Changing a minibinder against a Brassicaceae HSF-type DNA-binding domain

The target is an HSF-type DNA-binding domain-containing protein from Brassicaceae.

Target sequence: MALNFPKGVSVFHMRIYKVVEDPSSDSVISWGKDNNSFVIWNLEEFTRRDIVGDFDCSRFSEFRSELRYYGFKRIKKGSGELEYGNEDFVRGQPERLKTMMIKAWRKNKAKFKARKAAEELQRLQI

Starting binder: MDELFEEIFREDRELRRMIKEGESDEKIDRKIEYILELLKEVLDEEDLEELREGYRAIVEKSKKTGESPYSDLRKFNMDMDTYARAKYILSN

The predicted pose of the binder on its target:
Amino acid sequence: MALNFPKGVSVFHMRIYKVVEDPSSDSVISWGKDNNSFVIWNLEEFTRRDIVGDFDCSRFSEFRSELRYYGFKRIKKGSGELEYGNEDFVRGQPERLKTMMIKAWRKNKAKFKARKAAEELQRLQI
Amino acid sequence: MDELFEEIFREDRELRRMIKEGESDEKIDRKIEYILELLKEVLDEEDLEELREGYRAIVEKSKKTGESPYSDLRKFNMDMDTYARAKYILSN
């Protein structure tokens, strides 16, 4: 399927949207019922296919860290399914990925400045 | 635009390799400046100076500790990429 992503969205956003939308991956990862989340149905197969490698990650924990960076939340419905959602990750609306980028920037801009300041203080103590 | 960000991504990965392999300070600095030159398309000079200092802090930490810069650069690259892309989106 040829997806038309808005310009400026990250490689991560394009790749997660593509893999979730790809019907050949449905047994492993697909859209959740509310169309604003995805479910990893088979973590072992997700890892075996090296889908995390498509996101420049060597392990699942790095993939989870990147999801958190972009504001995905674990959805806990009691079934124990591995589901992550974001109000701007919507099936059929890839244009909303721009909104997720801007929200991530605003959230992490404060962290970026704090991290820089902490690194500078550490450097000065040496 | 997508080609610009893809080139920045490739150059960041090369920088990671150069630091890990102990390339000279001059080569590392030249790579950093090349990455910043690409970012001039979307970032102003104040942004570029903040990024330059961030890159230099990560390189210095890696050299003093002997530890790989991978984790620090990965986090830094996500912040940088997100910031630059957001600026591009808001300008268009």

All structures and effects on binding here are computed predictions, not measurements.

The first variant changes the binder's Glu49 to Asp and Ala57 to Gly in helix 3, and Arg74 to Phe in helix 4. Glu49 has no steady contact, Ala57 grazes the target's Glu119, and Arg74 forms salt bridges with its Asp56 and Glu66. With these installed, the binder is predicted to be far inferior. Phe74 packs on the target's Glu62, while Asp49 and Gly57 make no lasting contact. Lost charge pairs or a helix loosened by glycine could contribute, but neither is tested alone.

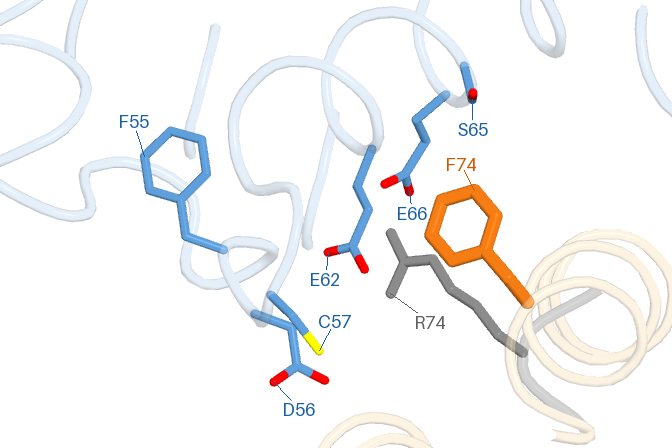
Arg74 to Phe near the target's Asp56, Glu62 and Glu66, with the old side chain gray, the new one orange and target residues blue. In every panel, a dashed line is a polar contact in that particular model; some don't hold up in repeat predictions, and the text doesn't count them.

Next is Ala86 to Thr in helix 4, where alanine packs on the target's Trp105. The modelled complex is weaker. Threonine still touches Trp105, but the binder's Thr82 and Ile89 lose packing on the target's Met101, and Ile89 also leaves Ile102. The branched side chain probably keeps the helix from seating closely.

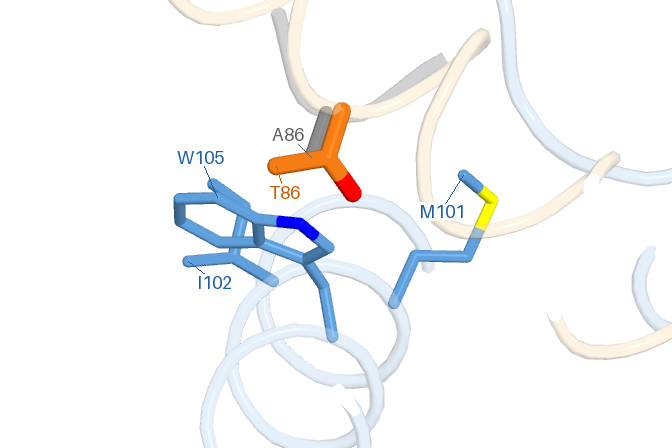
Ala86 to Thr with the target's Met101, Ile102 and Trp105.

Met78 to Ile alters a helix 4 residue that packs on the target's Glu66 and Tyr69. Predicted recognition continues essentially unaltered, so the parent (the best design so far) stays. Isoleucine keeps both packing contacts, although hydrogen bonds to Tyr69 from its backbone and from the binder's Thr82 disappear. Either hydrophobic side chain seems adequate.

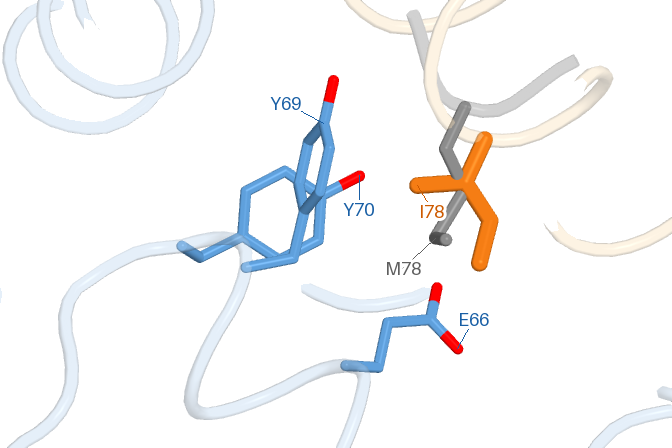
Met78 to Ile with the target's Glu66, Tyr69 and Tyr70.

Arg85 to Lys involves a helix 4 arginine that hydrogen bonds to the backbone of the target's Gly8 and Val9, and packs on them, Ser10 and Met101. Binding is likely far worse than the parent's. No reliable bound arrangement emerges. Lysine keeps the charge, so what matters is probably the guanidinium group's reach and multiple hydrogen bond donors.

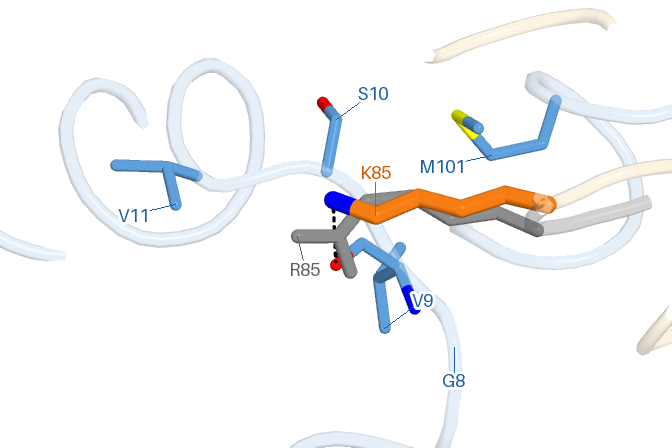
Arg85 to Lys with target residues Gly8 to Val11 and Met101.

Ile58 to Met, Arg74 to Lys and Arg85 to Ser come together. Ile58, in helix 3, brushes the target's Glu119, while the arginines hold its acidic patch and Gly8 loop respectively. This variant is expected to be much less able to bind, and its placement is uncertain. Serine is presumably too short to bridge the loop, though the other changes may share the blame.

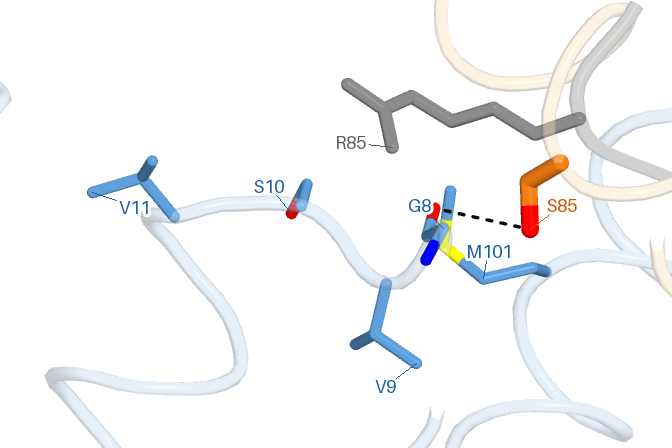
Arg85 to Ser beside the target's Gly8, Val9, Ser10 and Met101.

In helix 1, Phe9 to His replaces a ring resting on the target's Asp56. Applied to the parent, it is roughly neutral in the prediction and is not kept. Histidine packs on the target's Val11 instead, apparently an even trade.

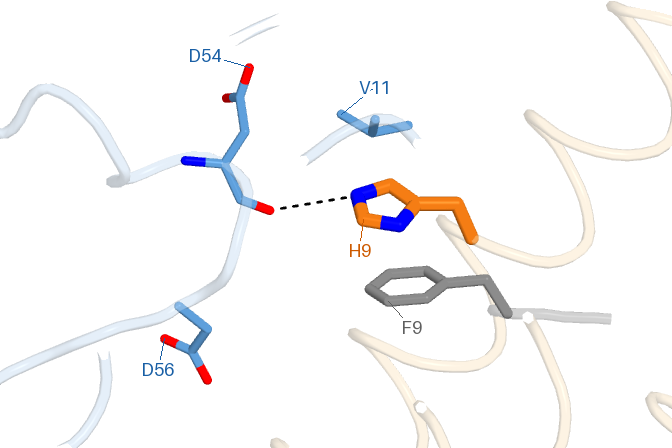
Phe9 to His with the target's Val11, Asp54 and Asp56.

Another variant combines Asp2 to Leu, Met78 to Phe and Arg85 to Gln. Asp2, in helix 1, only skims the target's Gly8, while Met78 lies on Glu66 and Tyr69 and Arg85 grips the loop. The binder comes out far inferior in the model, with no dependable docking. Glutamine can donate hydrogen bonds but lacks arginine's length and charge, one possible cause among the three changes.

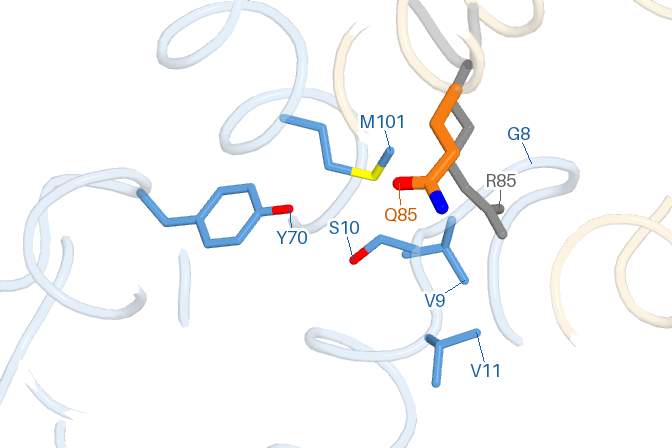
Arg85 to Gln near the target's Gly8, Val9, Tyr70 and Met101.

Arg13 to Lys, Leu51 to Met and Ile89 to Val span helices 1, 3 and 4. Arg13 pairs with the target's Asp56, Leu51 packs on Phe112, and Ile89 sits among Gly8, Lys98, Met101 and Ile102. When they are introduced, the predicted complex is much weaker and has no clear geometry. Valine may underfill Ile89's site, but its effect is not isolated.

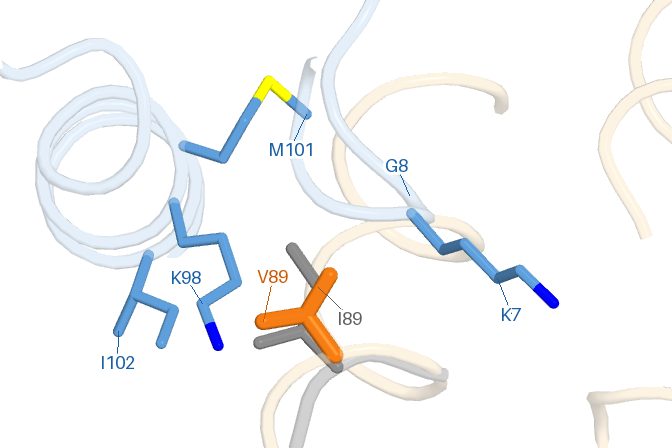
Ile89 to Val, overlaid on the parent's pose, with the target's Gly8, Lys98, Met101 and Ile102.

Leu51 to Tyr alone puts a ring where leucine meets the target's Phe112. Recognition is predicted to deteriorate. Tyrosine makes no steady target contact, and its bulk may fit poorly at this spot on helix 3.

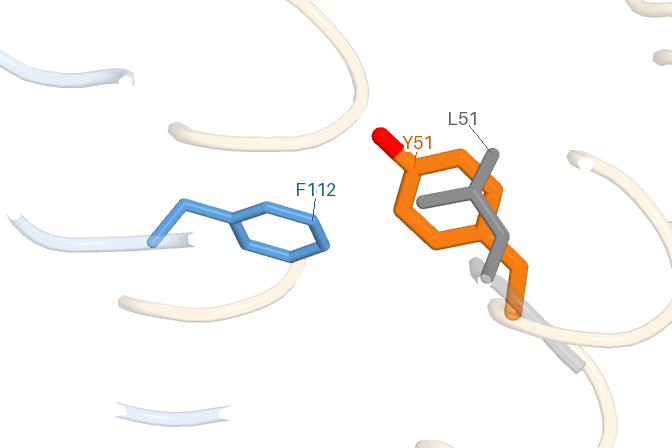
Leu51 to Tyr beside the target's Phe112.

Leu51 to Val shortens that same side chain facing Phe112. Binding is likely about equal to the parent's, and the parent stays. Valine also loses the contact, so that contact appears dispensable, and tyrosine's penalty more plausibly comes from size or polarity.

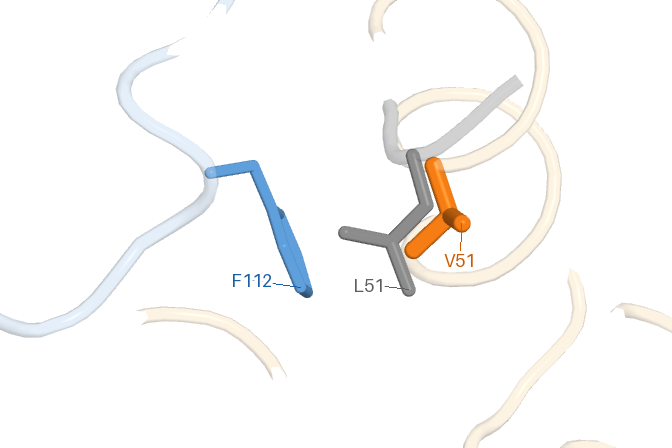
Leu51 to Val beside the target's Phe112.

Ile58 to Gly removes a side chain that only just reaches the target's Glu119. The model leaves this binder far less able to bind, without a credible pose. So slight a contact cannot explain that; glycine may instead destabilize helix 3 or the binder's own packing.

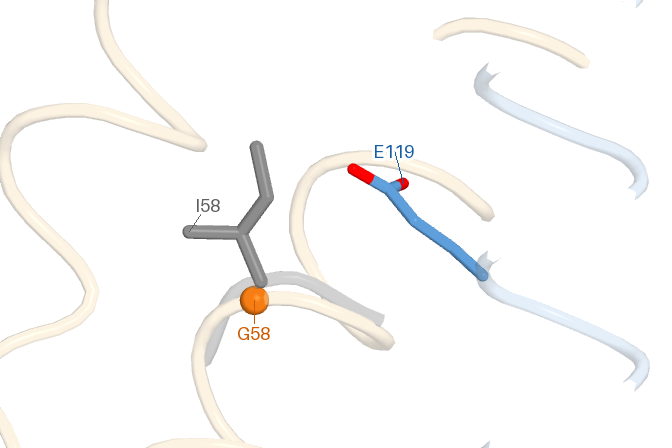
Ile58 to Gly, overlaid on the parent's pose, near the target's Glu119.

Late in helix 4, Leu90 to Ser replaces a residue packed on the target's Ile102 and Trp105. In the prediction, it strongly disfavors binding. The binder finds no convincing position, probably because a small polar group cannot cover this hydrophobic patch.

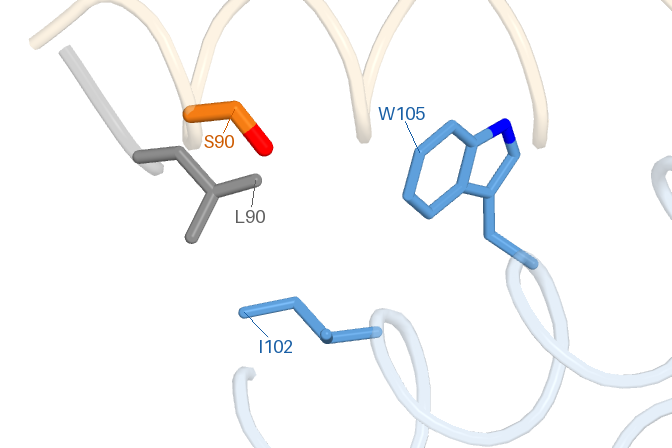
Leu90 to Ser with the target's Ile102 and Trp105.

Arg85 to Phe puts an aromatic ring in place of the arginine bonded to the target's Gly8 and Val9. The predicted binder is far inferior, with no well-defined complex. Phenylalanine's side chain cannot donate hydrogen bonds, which suggests that bulk alone does not satisfy this loop.

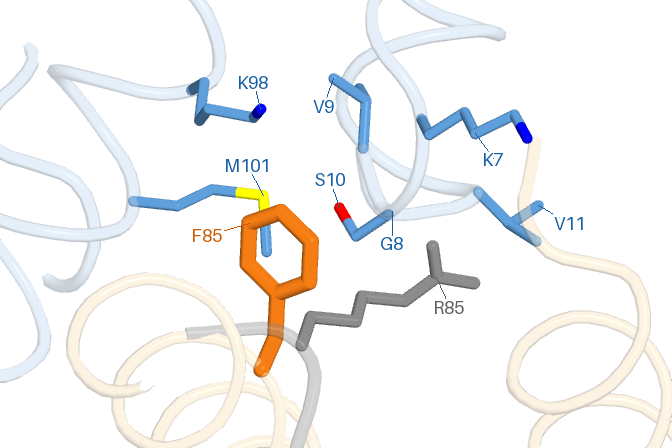
Arg85 to Phe among the target's Gly8, Val9, Lys98 and Met101.

Phe9 to Leu, Arg74 to Tyr and Leu90 to Trp arrive together. Phe9 touches the target's Asp56, Arg74 pairs with Asp56 and Glu66, and Leu90 covers Ile102 and Trp105. The computed complex is much weaker, and its arrangement is unresolved. Tryptophan could crowd Leu90's site, but this variant says little about any one change.

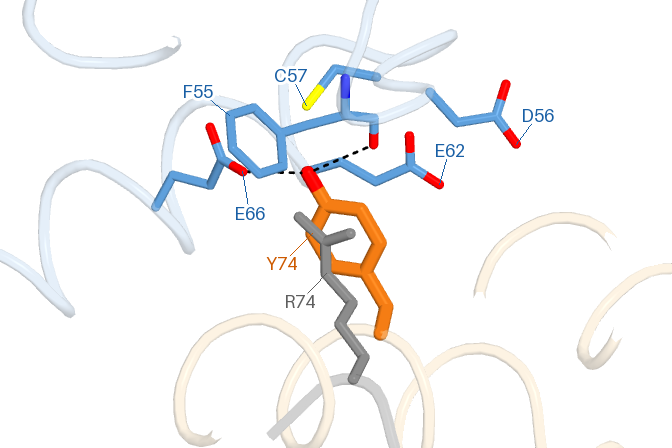
Arg74 to Tyr near the target's Asp56, Glu62 and Glu66.

Next come Glu50 to Tyr and Ala57 to Arg in helix 3, with Met78 to Ile. Glu50 grazes the target's Phe112 and Lys116, Ala57 grazes Glu119, and Met78 packs on Glu66 and Tyr69. Predicted recognition improves, and this becomes the parent. The binder shifts: Tyr50 packs on Phe112, Ile78 adds the target's Tyr70, and the binder's Tyr83 hydrogen bonds to the backbone of the target's Lys109. Arg57 lies near the target's like-charged Arg115. Aromatic packing by Tyr50 is a plausible contributor, especially as Ile78 alone was neutral, but the gain belongs to the set.

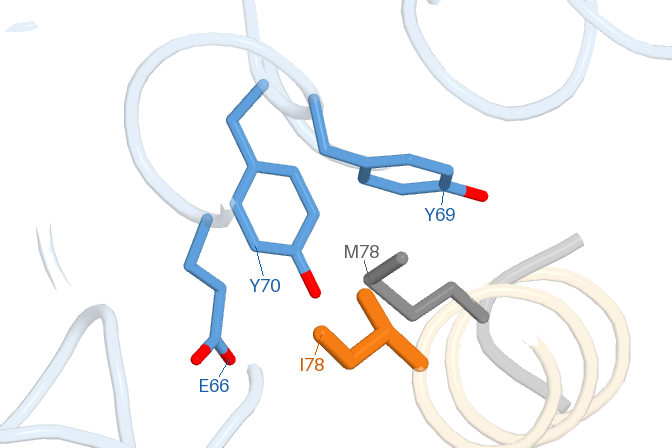
Met78 to Ile against the target's Glu66, Tyr69 and Tyr70.

On this parent, Arg13 to Lys, Tyr70 to Leu and Arg85 to His are combined. Arg13 now lacks a steady contact, the binder's Tyr70 in helix 4 hydrogen bonds to the target's Asp56, and Arg85 still holds the loop. Binding is likely worse than the parent's. The pose moves, Lys13 touches Asp56, Leu70 loses contact, and His85 bonds to Gly8 but not Val9. The lost hydrogen bonds may outweigh the new contacts.

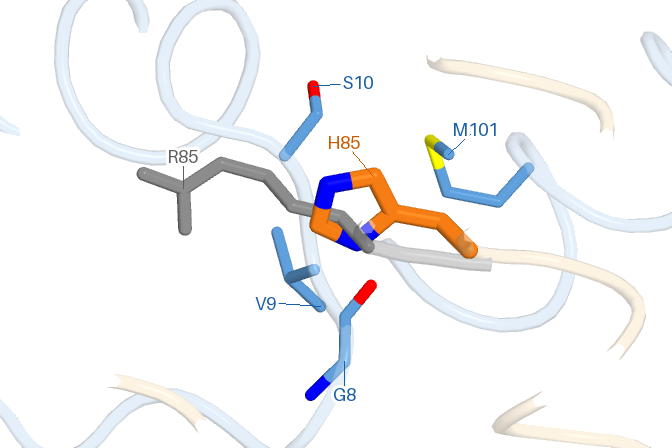
Arg85 to His with the target's Gly8, Val9, Ser10 and Met101.

Leu90 to Phe enlarges the residue lying on the target's Ile102 and Trp105. This variant is expected to be far less able to bind. The ring keeps Trp105 but loses Ile102, and several other helix 4 contacts rearrange. Taken with serine, this suggests that leucine's shape matters along with its hydrophobicity.

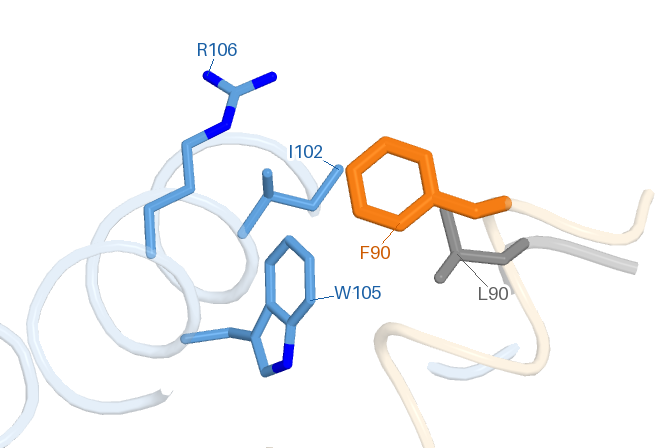
Leu90 to Phe with the target's Ile102, Trp105 and Arg106.

Ile78 to Val, Asp79 to Pro and Arg85 to Asn all fall in helix 4. Ile78 packs on the target's Glu66, Tyr69 and Tyr70, Asp79 hydrogen bonds to Tyr69, and Arg85 binds the loop backbone. Together they heavily disfavor modelled binding, leaving no trustworthy pose. Proline could distort the helix and asparagine is short, so several causes are possible.

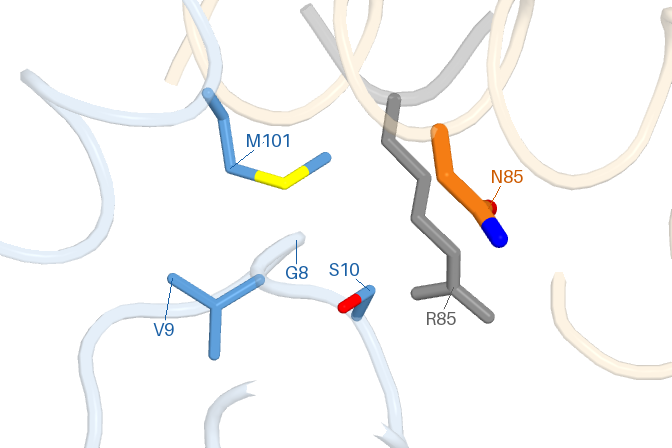
Arg85 to Asn, overlaid on the parent's pose, with the target's Gly8, Val9, Ser10 and Met101.

Arg74 to Tyr on its own replaces an arginine that, in this parent, forms salt bridges with the target's Glu62 and Glu66. With it installed, the binder is predicted to be far superior, and the change is kept. Tyr74 packs on Glu62, while the binder's Arg13 gains packing on Val11 and its Arg16 on Asp56. Arg16 also pairs with Glu66, so helix 1 may take over the acidic patch, although the contacts do not fully explain so large a gain. The earlier variant containing Tyr74 probably suffered from its companion changes or its different parent.

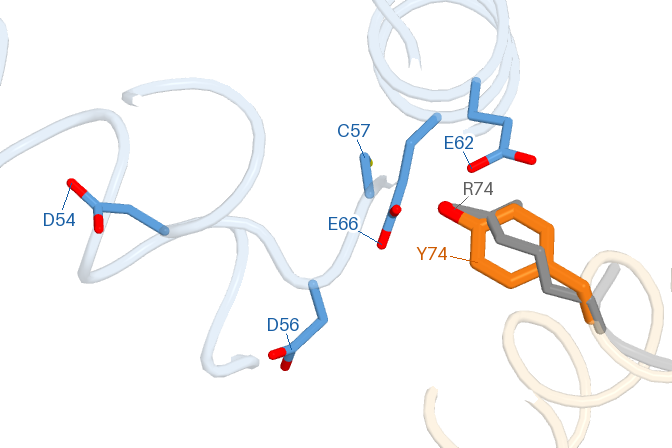
Arg74 to Tyr with the target's Asp56, Glu62 and Glu66.

This is the best design overall, predicted to bind far better than the start. It carries Glu50 to Tyr, Ala57 to Arg, Arg74 to Tyr and Met78 to Ile.

Final binder: MDELFEEIFREDRELRRMIKEGESDEKIDRKIEYILELLKEVLDEEDLEYLREGYRRIVEKSKKTGESPYSDLYKFNIDMDTYARAKYILSN

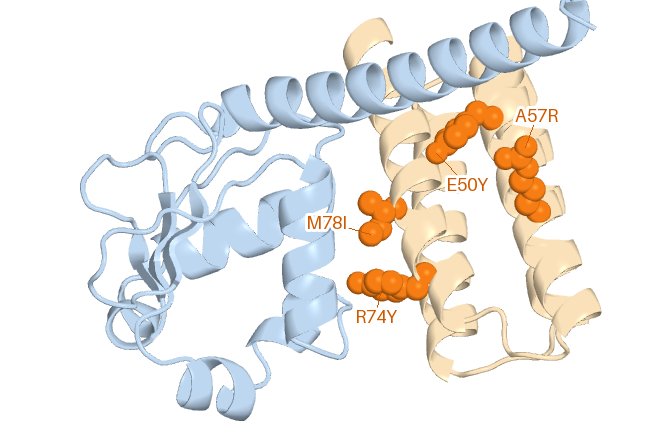
The final complex, with the target pale blue, the binder pale orange and changed side chains as orange spheres.

The predictions favor an interface carried by the binder's helix 4: arginine at 85 for the target's Gly8 and Val9 backbone, a small alanine at 86 against Trp105, and aliphatic Ile89 and Leu90 over the patch formed by Met101, Ile102 and Trp105. They also favor methionine or isoleucine at 78 against the target's Tyr69 and, in the final setting, tyrosine at 74 on Glu62.

Around that core, the favored model places the binder's Tyr50 on the target's Phe112. Its Arg13 and Arg16 meet the acidic Asp56 and Glu66, while acidic residues in and just before helix 3 meet the basic Lys109, Arg115 and Lys116, though these pairs are not tested individually. Binder positions 9 and 51 allow some latitude. The predictions argue against replacing Arg85, even with lysine, and against threonine at 86, serine or phenylalanine at 90, tyrosine at 51 and glycine at 58.